# Fitting a Minibinder to a Charged Loop Surface on a DUF488 Protein

A site made largely of loops and charged side chains poses a difficult chemical problem. Its polar groups are already well served by water, so a binder must replace the water it displaces with suitable partners while finding nonpolar surface to cover. The target here was a DUF488 domain-containing protein from Micrococcales, and the binder was a 90-residue helical miniprotein.

Target sequence: MASMWTETGGLIGVGYEGLAVEELSDRLSRWGVTLLVDVRLNAISRKPGFSKSRLAAHLAEHGIAYLHRPALGNPKDNRAGYAYTGTNDGNAARATFRERLAAKPAADALHELAELAAHQHVAVFCFEQSELHCHRHEVLHEANLLLDVAQTC

Starting binder: SDEAWDAVARLAKELYDAIRSGRFTAEELQRIGSEIKAAVAEIGRELAEELNAELLVLPETAEEGRAFLNRLMNSFDPGFAHEIDAAINQ

A model of the two together, with the target as the first chain:
């Protein structure tokens, strides 16, 4: 499934591990992102500028809107399996999260995300630098499927 | 503040050490849990509200203390959770 990144919109993933908040906003600006959708279950960080209110204020200074969608977050008890790829535990955690995404309220948030990404450039945001070790991978995959269907109709 | 974040990490270690030692009272575990709640509130009201359900029940036993720590650890991003792990493991 191709990532939908066009003149009118698209989705990209980003994690803040290893970044200062200015480095994040610089990347988002260079990419042309106008909306960051925060898919952390809890939008809280000791790292300066990455808790919800401060992050939203910082992004607004750079012309980037902020939405927090905890419905797209990974449950606390499902985080450990994401440390592994290609293992039974890693596969199980990802399958569990995909099941969550197929049910309300996450399914509604996915449709919202795809609708937003059809008309602007949206970043899906969480902690891990590696997308393969973050639940945003599944969010991006499912939202891109929805976006692709919408674009072909 | 940094002081409140440091207090959360220090208190998490204190709770872990008390449980590991096996030399604690229910009152001591409840005190440490209560101080963690206070430190979370010092970080910010939004954080306290987000973690309210996770920190509502204070630990009285070793099992409850381990569960409390697990809920606490899983409520933060991996960066701070790692700081707590590092403090616990020296």
């Amino acid at each position: 499934m191709a990532s939908m990144w066009t003149e009118t919109g698209g989705l990209i993933g980003v994690g803040y591990e290893g970044l200062a908040v200015e480095e994040l906003s610089d990347r988002l600006s260079r990419w042309g992102v106008t909306l960051l959708v925060d898919v952390r279950l809890n939008a809280i960080s000791r790292k300066p500028g990455f808790s919800k209110s401060r992050l939203a204020a910082h992004l607004a200074e750079h012309g980037i809107a902020y939405l927090h969608r905890p419905a797209l977050g990974n449950p606390k008890d499902n985080r450990a399996g994401y440390a592994y790829t290609g293992t039974n535990d890693g596969n199980a955690a990802r399958a569990t999260f995909r099941e969550r995404l197929a049910a309300k309220p996450a399914a509604d948030a996915l449709h919202e995300l795809a609708e937003l990404a059809a008309h602007q450039h949206v970043a899906v945001f969480c902690f891990e630098q590696s997308e393969l070790h973050c639940h945003r991978h599944e969010v991006l995959h499912e939202a891109n499927l929805l976006l692709d269907v919408a674009q072909t109709c | 503040s940094d002081e409140a974040w440091d207090a959360v990490a220090r208190l998490a270690k204190e709770l872990y050490d008390a449980i590991r030692s096996g030399r604690f009272t229910a009152e001591e575990l409840q005190r440490i849990g209560s101080e963690i709640k206070a430190a979370v509130a010092e970080i910010g009201r939004e954080l306290a509200e987000e973690l309210n359900a996770e920190l509502l029940v204070l630990p009285e036993t070793a099992e409850e203390g381990r569960a409390f720590l697990n809920r606490l650890m899983n409520s933060f991003d991996p960066g701070f959770a790692h700081e707590i792990d590092a403090a616990i493991n020296q």

All structures and binding effects described here were computed, and none was measured.

In the starting model, binder D2, D6 and E83 formed salt bridges with target R46, while binder W5 and F80 packed against it. Binder D77 hydrogen-bonded to target Y16 and S45, and binder P78 rested on target F127. Each variant was built on the best design so far and compared with it. Edits always refer to the binder.

## Helix 4 and the neighbouring contacts

The first variant, A48→G + P78→E + D85→E, had a beneficial predicted effect on affinity. In helix 4, E78 kept the proline's contact with target F127 and added a salt bridge to target R79, although it lay near the like charge of target E128. The longer acid at binder position 85 reached target K76, while loop position 48 made no steady contact before or after. The pose also shifted, bringing binder E49 against target I44 and S53, so no single edit could be credited. This became the best design so far.

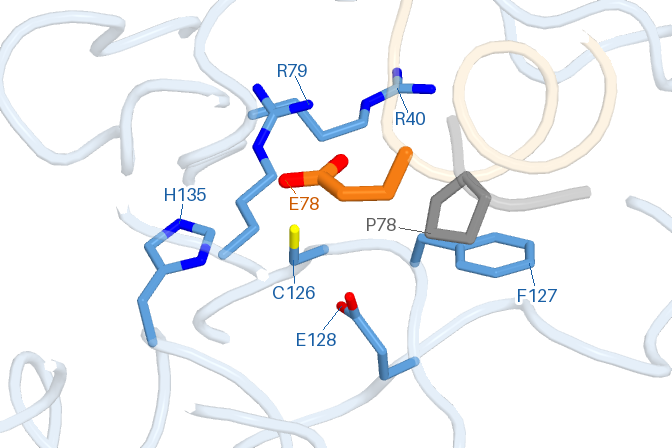
P78→E near target R79, F127 and E128, with the old side chain gray, the new one orange and target residues blue. Only one of the repeated predictions is pictured each time, with dashes for its possible hydrogen bonds; the description keeps to bonds found in a majority of the models.

For N52→S + N74→I + E78→Q, the modelled result was a loss of binding. In helix 3, isoleucine gave up the asparagine's packing on target L41 and its hydrogen bond to the backbone of target K76. Neutral Q78 lost the salt bridge to target R79, and loop residue S52 lost a marginal contact with target N42. The edits were dropped.

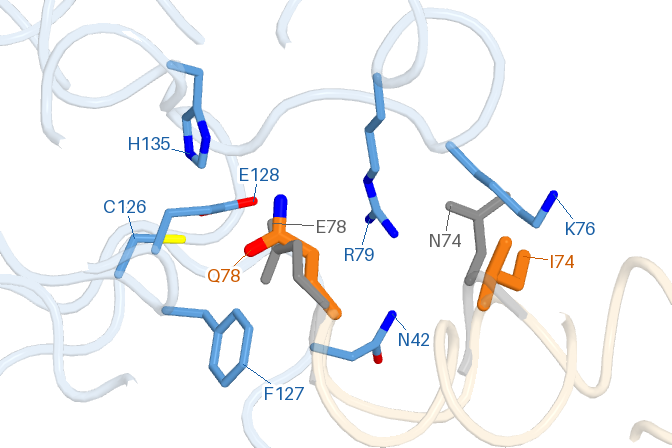
E78→Q and N74→I among target N42, K76, R79, F127 and E128.

The predicted binding call for W5→F + E46→Q + L51→R + E83→T was a large loss. Binder T83, short and uncharged, barely reached target R46, the glutamate's former salt-bridge partner. In a binder loop, R51 abandoned the leucine's packing on target I44. Binder F5 still packed on the target and Q46 kept its backbone hydrogen bond, so the lost charge pair and nonpolar contact were the likelier causes. None of the edits was kept.

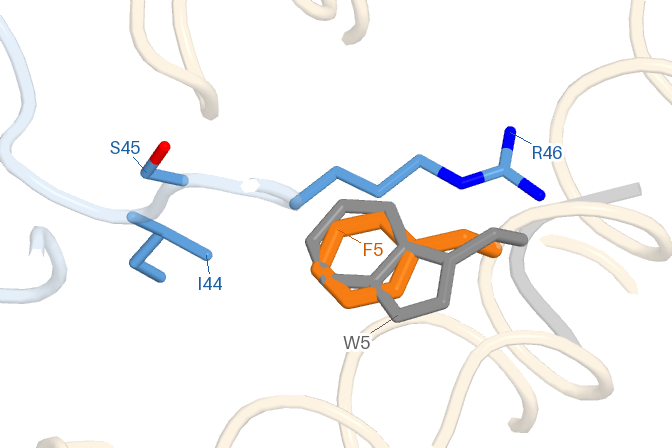
W5→F beside target I44, S45 and R46.

For N74→Y alone, the bottom line was poorer predicted binding. Like isoleucine, tyrosine kept the backbone hydrogen bond to target N42 but lost the contact with target L41 and the bond to the backbone of target K76. The small amide apparently fitted this loop in a way that neither hydrophobic replacement could, and N74 stayed.

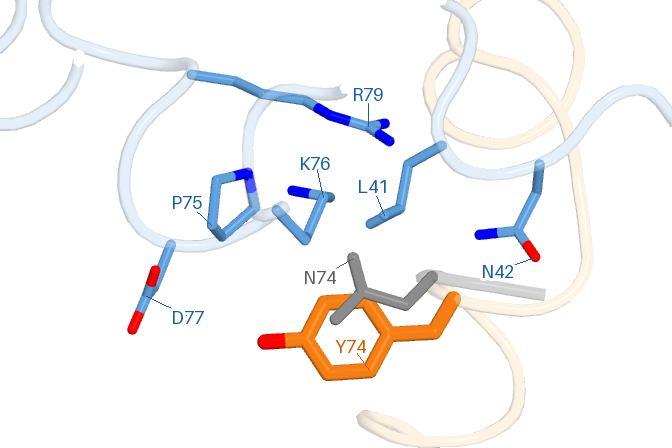
N74→Y near target L41, N42 and K76.

With E49→D + S75→Q + E78→Q + E83→Q in place, predicted binding fell. The shorter D49 lost the binder loop's hold on target I44, K52 and S53, while position 75 remained marginal. Binder Q78 still packed on target R79, and Q83 hydrogen-bonded to target R46, but neither amide could supply a charge pair. The variant was set aside.

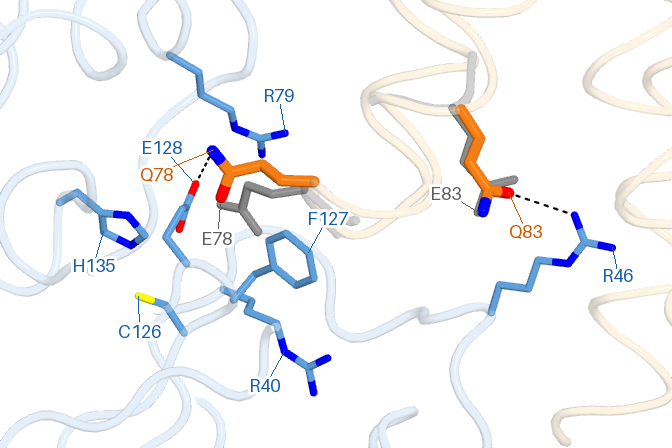
E78→Q and E83→Q with target R46, R79, F127 and E128.

The predicted effect of E78→N on affinity was detrimental. Asparagine hydrogen-bonded to target R79 and E128 and removed the like-charge pairing, but it gave up the salt bridge. Next door, binder D77 lost its contacts with target R40 and N42 while gaining a bond to target S45. The new hydrogen bonds apparently did not repay these changes, and E78 was retained.

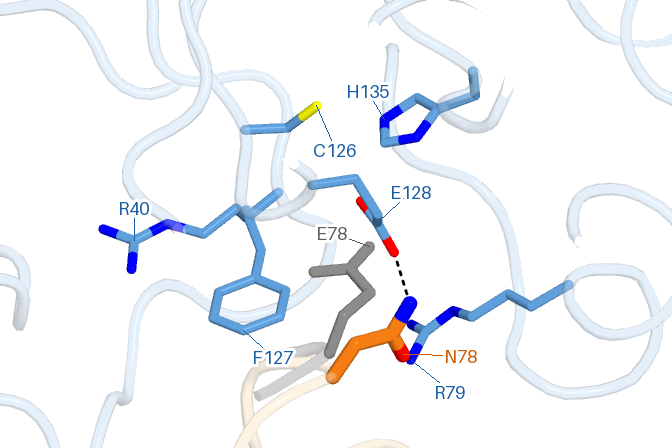
E78→N among target R40, R79, F127 and E128.

## Helix 2 and the target loop from N42 to R46

When G44→Y was examined, the computed result was a gain in binding. The glycine in helix 2 had made no steady contact. Tyrosine packed on target I44 and hydrogen-bonded to target N42, a plausible fit for a nonpolar ring tipped with a hydroxyl. Binder L47 also replaced L51 against target I44. This variant became the best design so far.

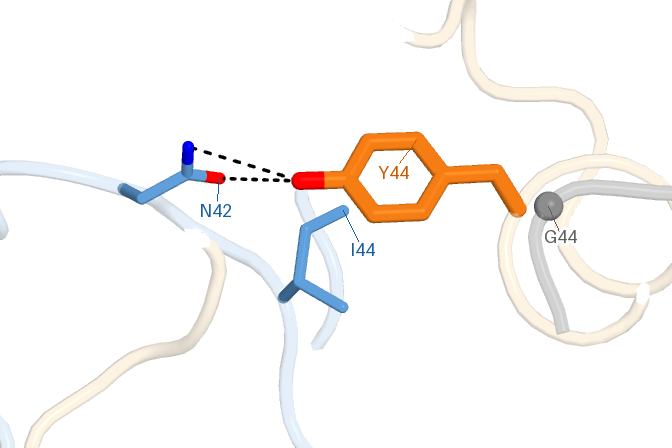
G44→Y beside target N42 and I44.

For D2→E + Y44→K + E83→Q, the predicted call was a large loss. Binder K44 still packed on target I44 but lacked the tyrosine's bond to target N42. At target R46, binder E2 kept the salt bridge but lost a backbone hydrogen bond, and Q83 offered only a neutral hydrogen bond. The damage could not be apportioned, and all the edits were discarded.

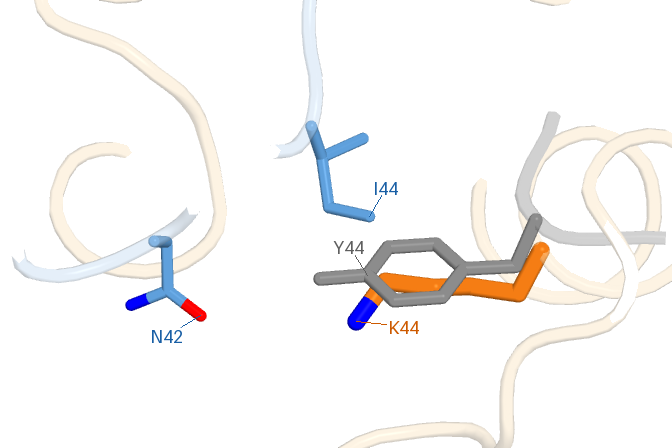
Y44→K beside target N42 and I44.

The bottom line on W5→M + D6→E + E49→I + E85→R was much poorer predicted binding. No reliable pose emerged, so the new contacts were unknown. Isoleucine could not reproduce the side-chain hydrogen bonding of binder E49 at target S53, and arginine put a positive charge where binder E85 had paired with target K76. The helix 1 edits also altered partners of target R46. Any of these might have contributed, and none was kept.

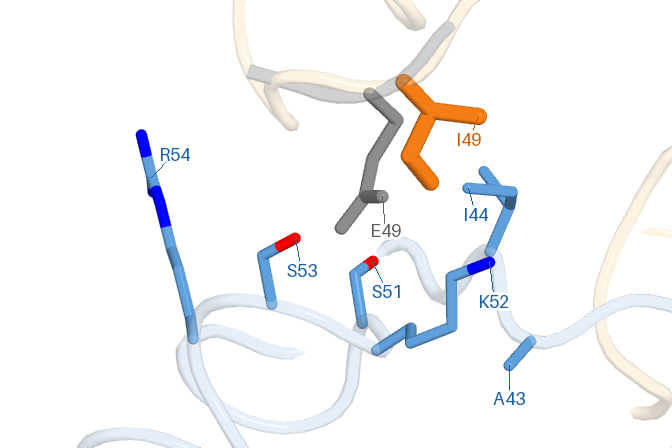
E49→I near target I44, K52 and S53, with the variant laid onto the earlier design's pose.

With I43→L + L47→E + E78→D + G79→K in place, modelled binding declined. Binder E47 gained a hydrogen bond to target S51 and a salt bridge to target R54, but lost the leucine's packing on target I44. Binder D78 still paired with target R79 but left target F127, which binder K79 now touched. Binder L43 made no steady contact, and Y44 and N74 lost hydrogen bonds. Added charge pairing did not rescue this combination, which was dropped.

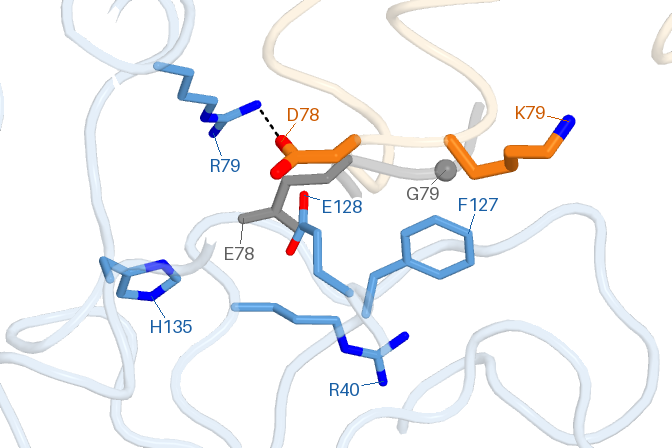
E78→D and G79→K near target R79, F127 and E128.

On its own, E49→D had a detrimental predicted effect on affinity. Aspartate still touched target I44 and hydrogen-bonded to S53, but no longer reached target K52 or the backbone of S53. Binder D77 also shifted away from target Y16 and R40. Since the charge was unchanged, the glutamate's extra methylene probably supplied useful reach. E49 stayed.

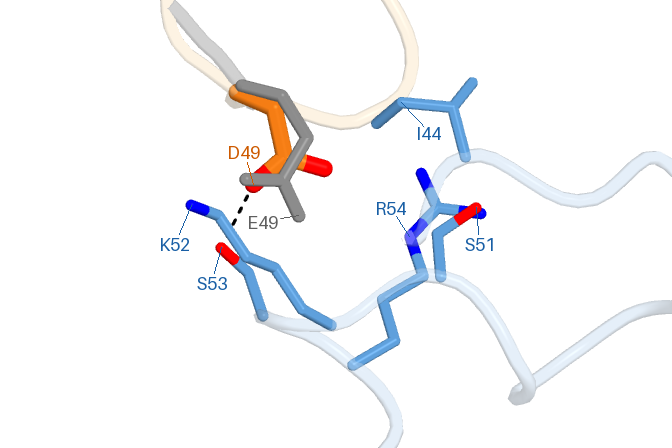
E49→D near target I44, K52 and S53.

For I43→F + L47→V + E78→K + F80→H, the result was a large predicted loss, and no pose could be trusted. Judging from the earlier structure, binder K78 would have faced the positive target R79. Valine shortened a helix 2 contact with target I44, S51 and R54, and histidine made the ring against target R46 more polar. These remained possible explanations only, and the variant was set aside.

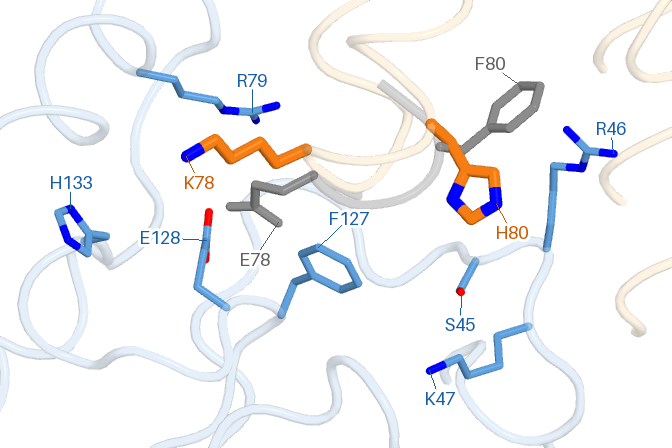
E78→K and F80→H with target R46, R79, F127 and E128.

## Helix 3, the adjoining loop and the interface rim

The predicted binding call for A18→K + E60→R + R71→Q + M73→Q was a gain. Binder positions 18, 60 and 71 made no steady target contact before or after, and Q73 packed on target K76 as methionine had. Binder N70 joined it there, while binder D77 traded its contacts with target R40 for a hydrogen bond to S45. The contacts did not clearly explain the improvement. All four edits were carried forward in the best design so far.

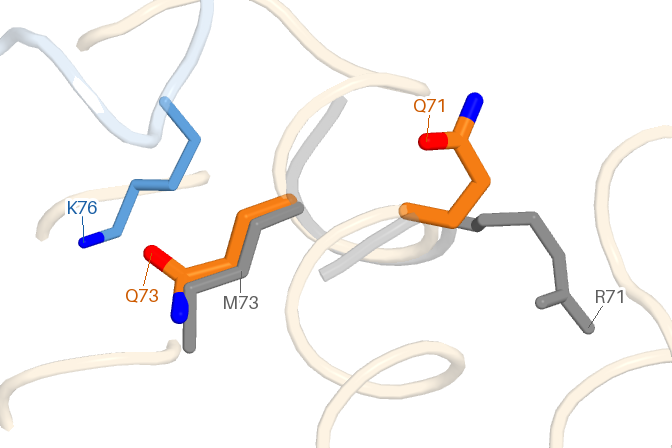
M73→Q and R71→Q, with target K76.

For E46→D + L47→Y + N70→Y + A81→V, the bottom line was much poorer predicted binding. Binder D46 lost a backbone hydrogen bond with target R54. Binder Y47 added packing on target R54, and Y70 and V81 lay against target K76, but binder N74 lost its contact with target L41 and its bond to the K76 backbone. The bulkier side chains may have disturbed the fit, and the variant was dropped.

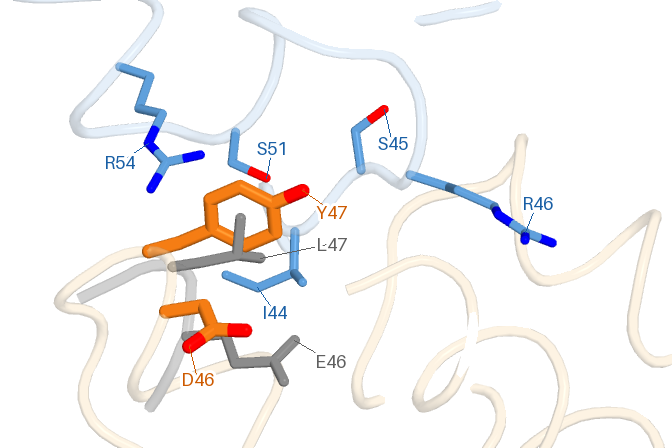
L47→Y and E46→D near target I44, S51 and R54.

With E78→P in place, predicted binding stayed about level. The restored proline packed only on target F127, giving up contact with R79 but also avoiding the like charge of E128. By this stage binder E78 no longer formed its salt bridge, so there may have been little to lose. Glutamate was kept, although it was evidently not essential in this background.

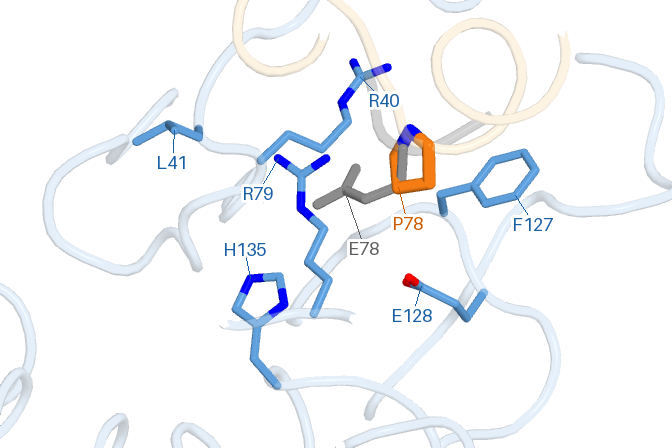
E78→P near target R79, F127 and E128.

The predicted effect of F76→H on affinity was strongly detrimental. Both rings, in the loop after helix 3, packed on target I44. Elsewhere, binder N70 left target K76, and binder D77 exchanged target S45 for R40. These changes hardly explained so large an effect. Histidine may have been too polar to sit against isoleucine or to support the binder's own loop. F76 stayed.

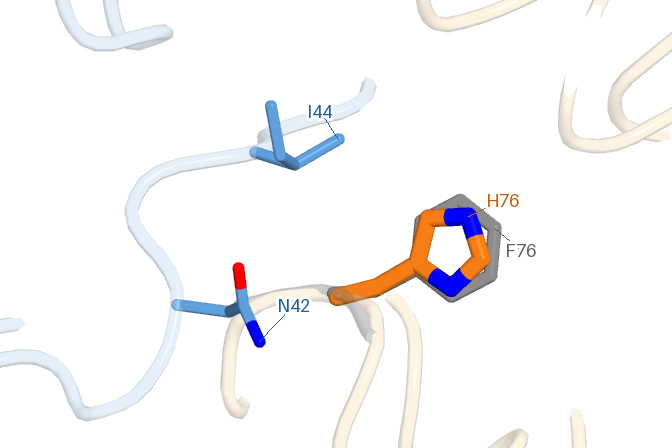
F76→H beside target N42 and I44.

When E46→D was examined alone, the modelled result was parity with the best design so far, which was retained. The helix 2 residue lost its backbone hydrogen bond with target R54 and only grazed that residue. The bond therefore seemed dispensable, and the earlier large loss involving this edit probably arose from its companions or their combination.

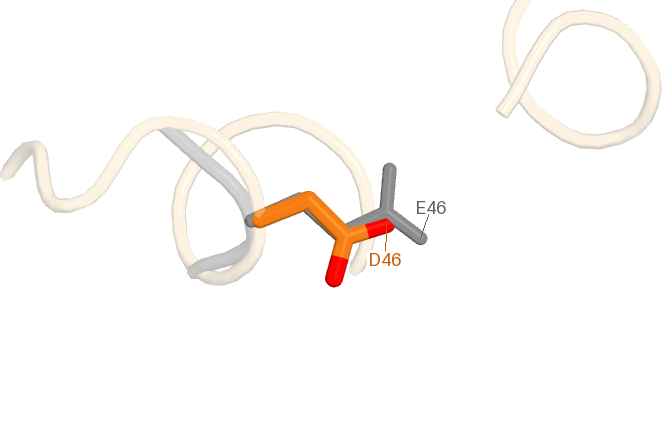
E46→D, with no target residue close enough to be drawn.

## What the target favors

The best design overall carried A18→K + G44→Y + A48→G + E60→R + R71→Q + M73→Q + P78→E + D85→E. It had a confidently modelled interface and was predicted to bind far better than the start.

Final binder: SDEAWDAVARLAKELYDKIRSGRFTAEELQRIGSEIKAAVAEIYRELGEELNAELLVLPRTAEEGRAFLNQLQNSFDEGFAHEIEAAINQ

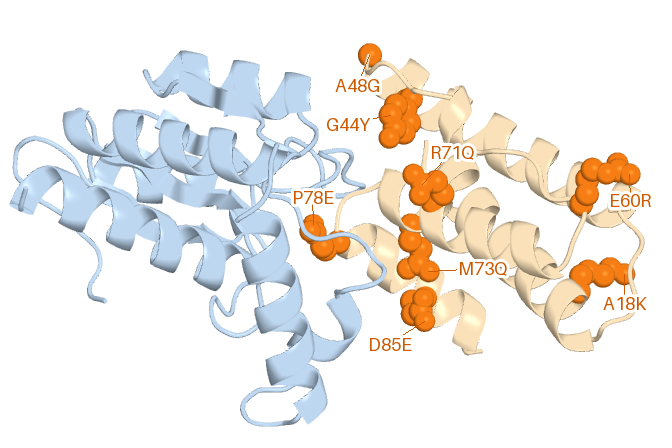
The whole final complex, with the target pale blue, the binder pale orange and side chains that differ from the start as orange spheres.

The predictions favored hydrophobic rings against target I44, namely binder F76 and Y44, the latter also bonding to target N42. They favored a small amide at binder position 74, able to reach the backbone of target K76, and a full-length glutamate at binder position 49 for target S53. Each of these preferences rested on a single-edit variant.

Target R46 was held by binder acids D2, D6 and E83 and the rings of W5 and F80. Every variant that altered this group lowered predicted binding, though always alongside other edits. Binder D77 bonded to target Y16 and S45 but was never varied. Binder position 78 accepted glutamate or proline against target F127, and position 46 accepted either acid.

The predictions argued against histidine at binder position 76, bulky hydrophobic residues at 74, aspartate at 49 and asparagine at 78. More tentatively, they disfavored neutralizing binder E83, placing positive charges opposite target K76 or R79, and adding bulk at the expense of existing hydrogen bonds.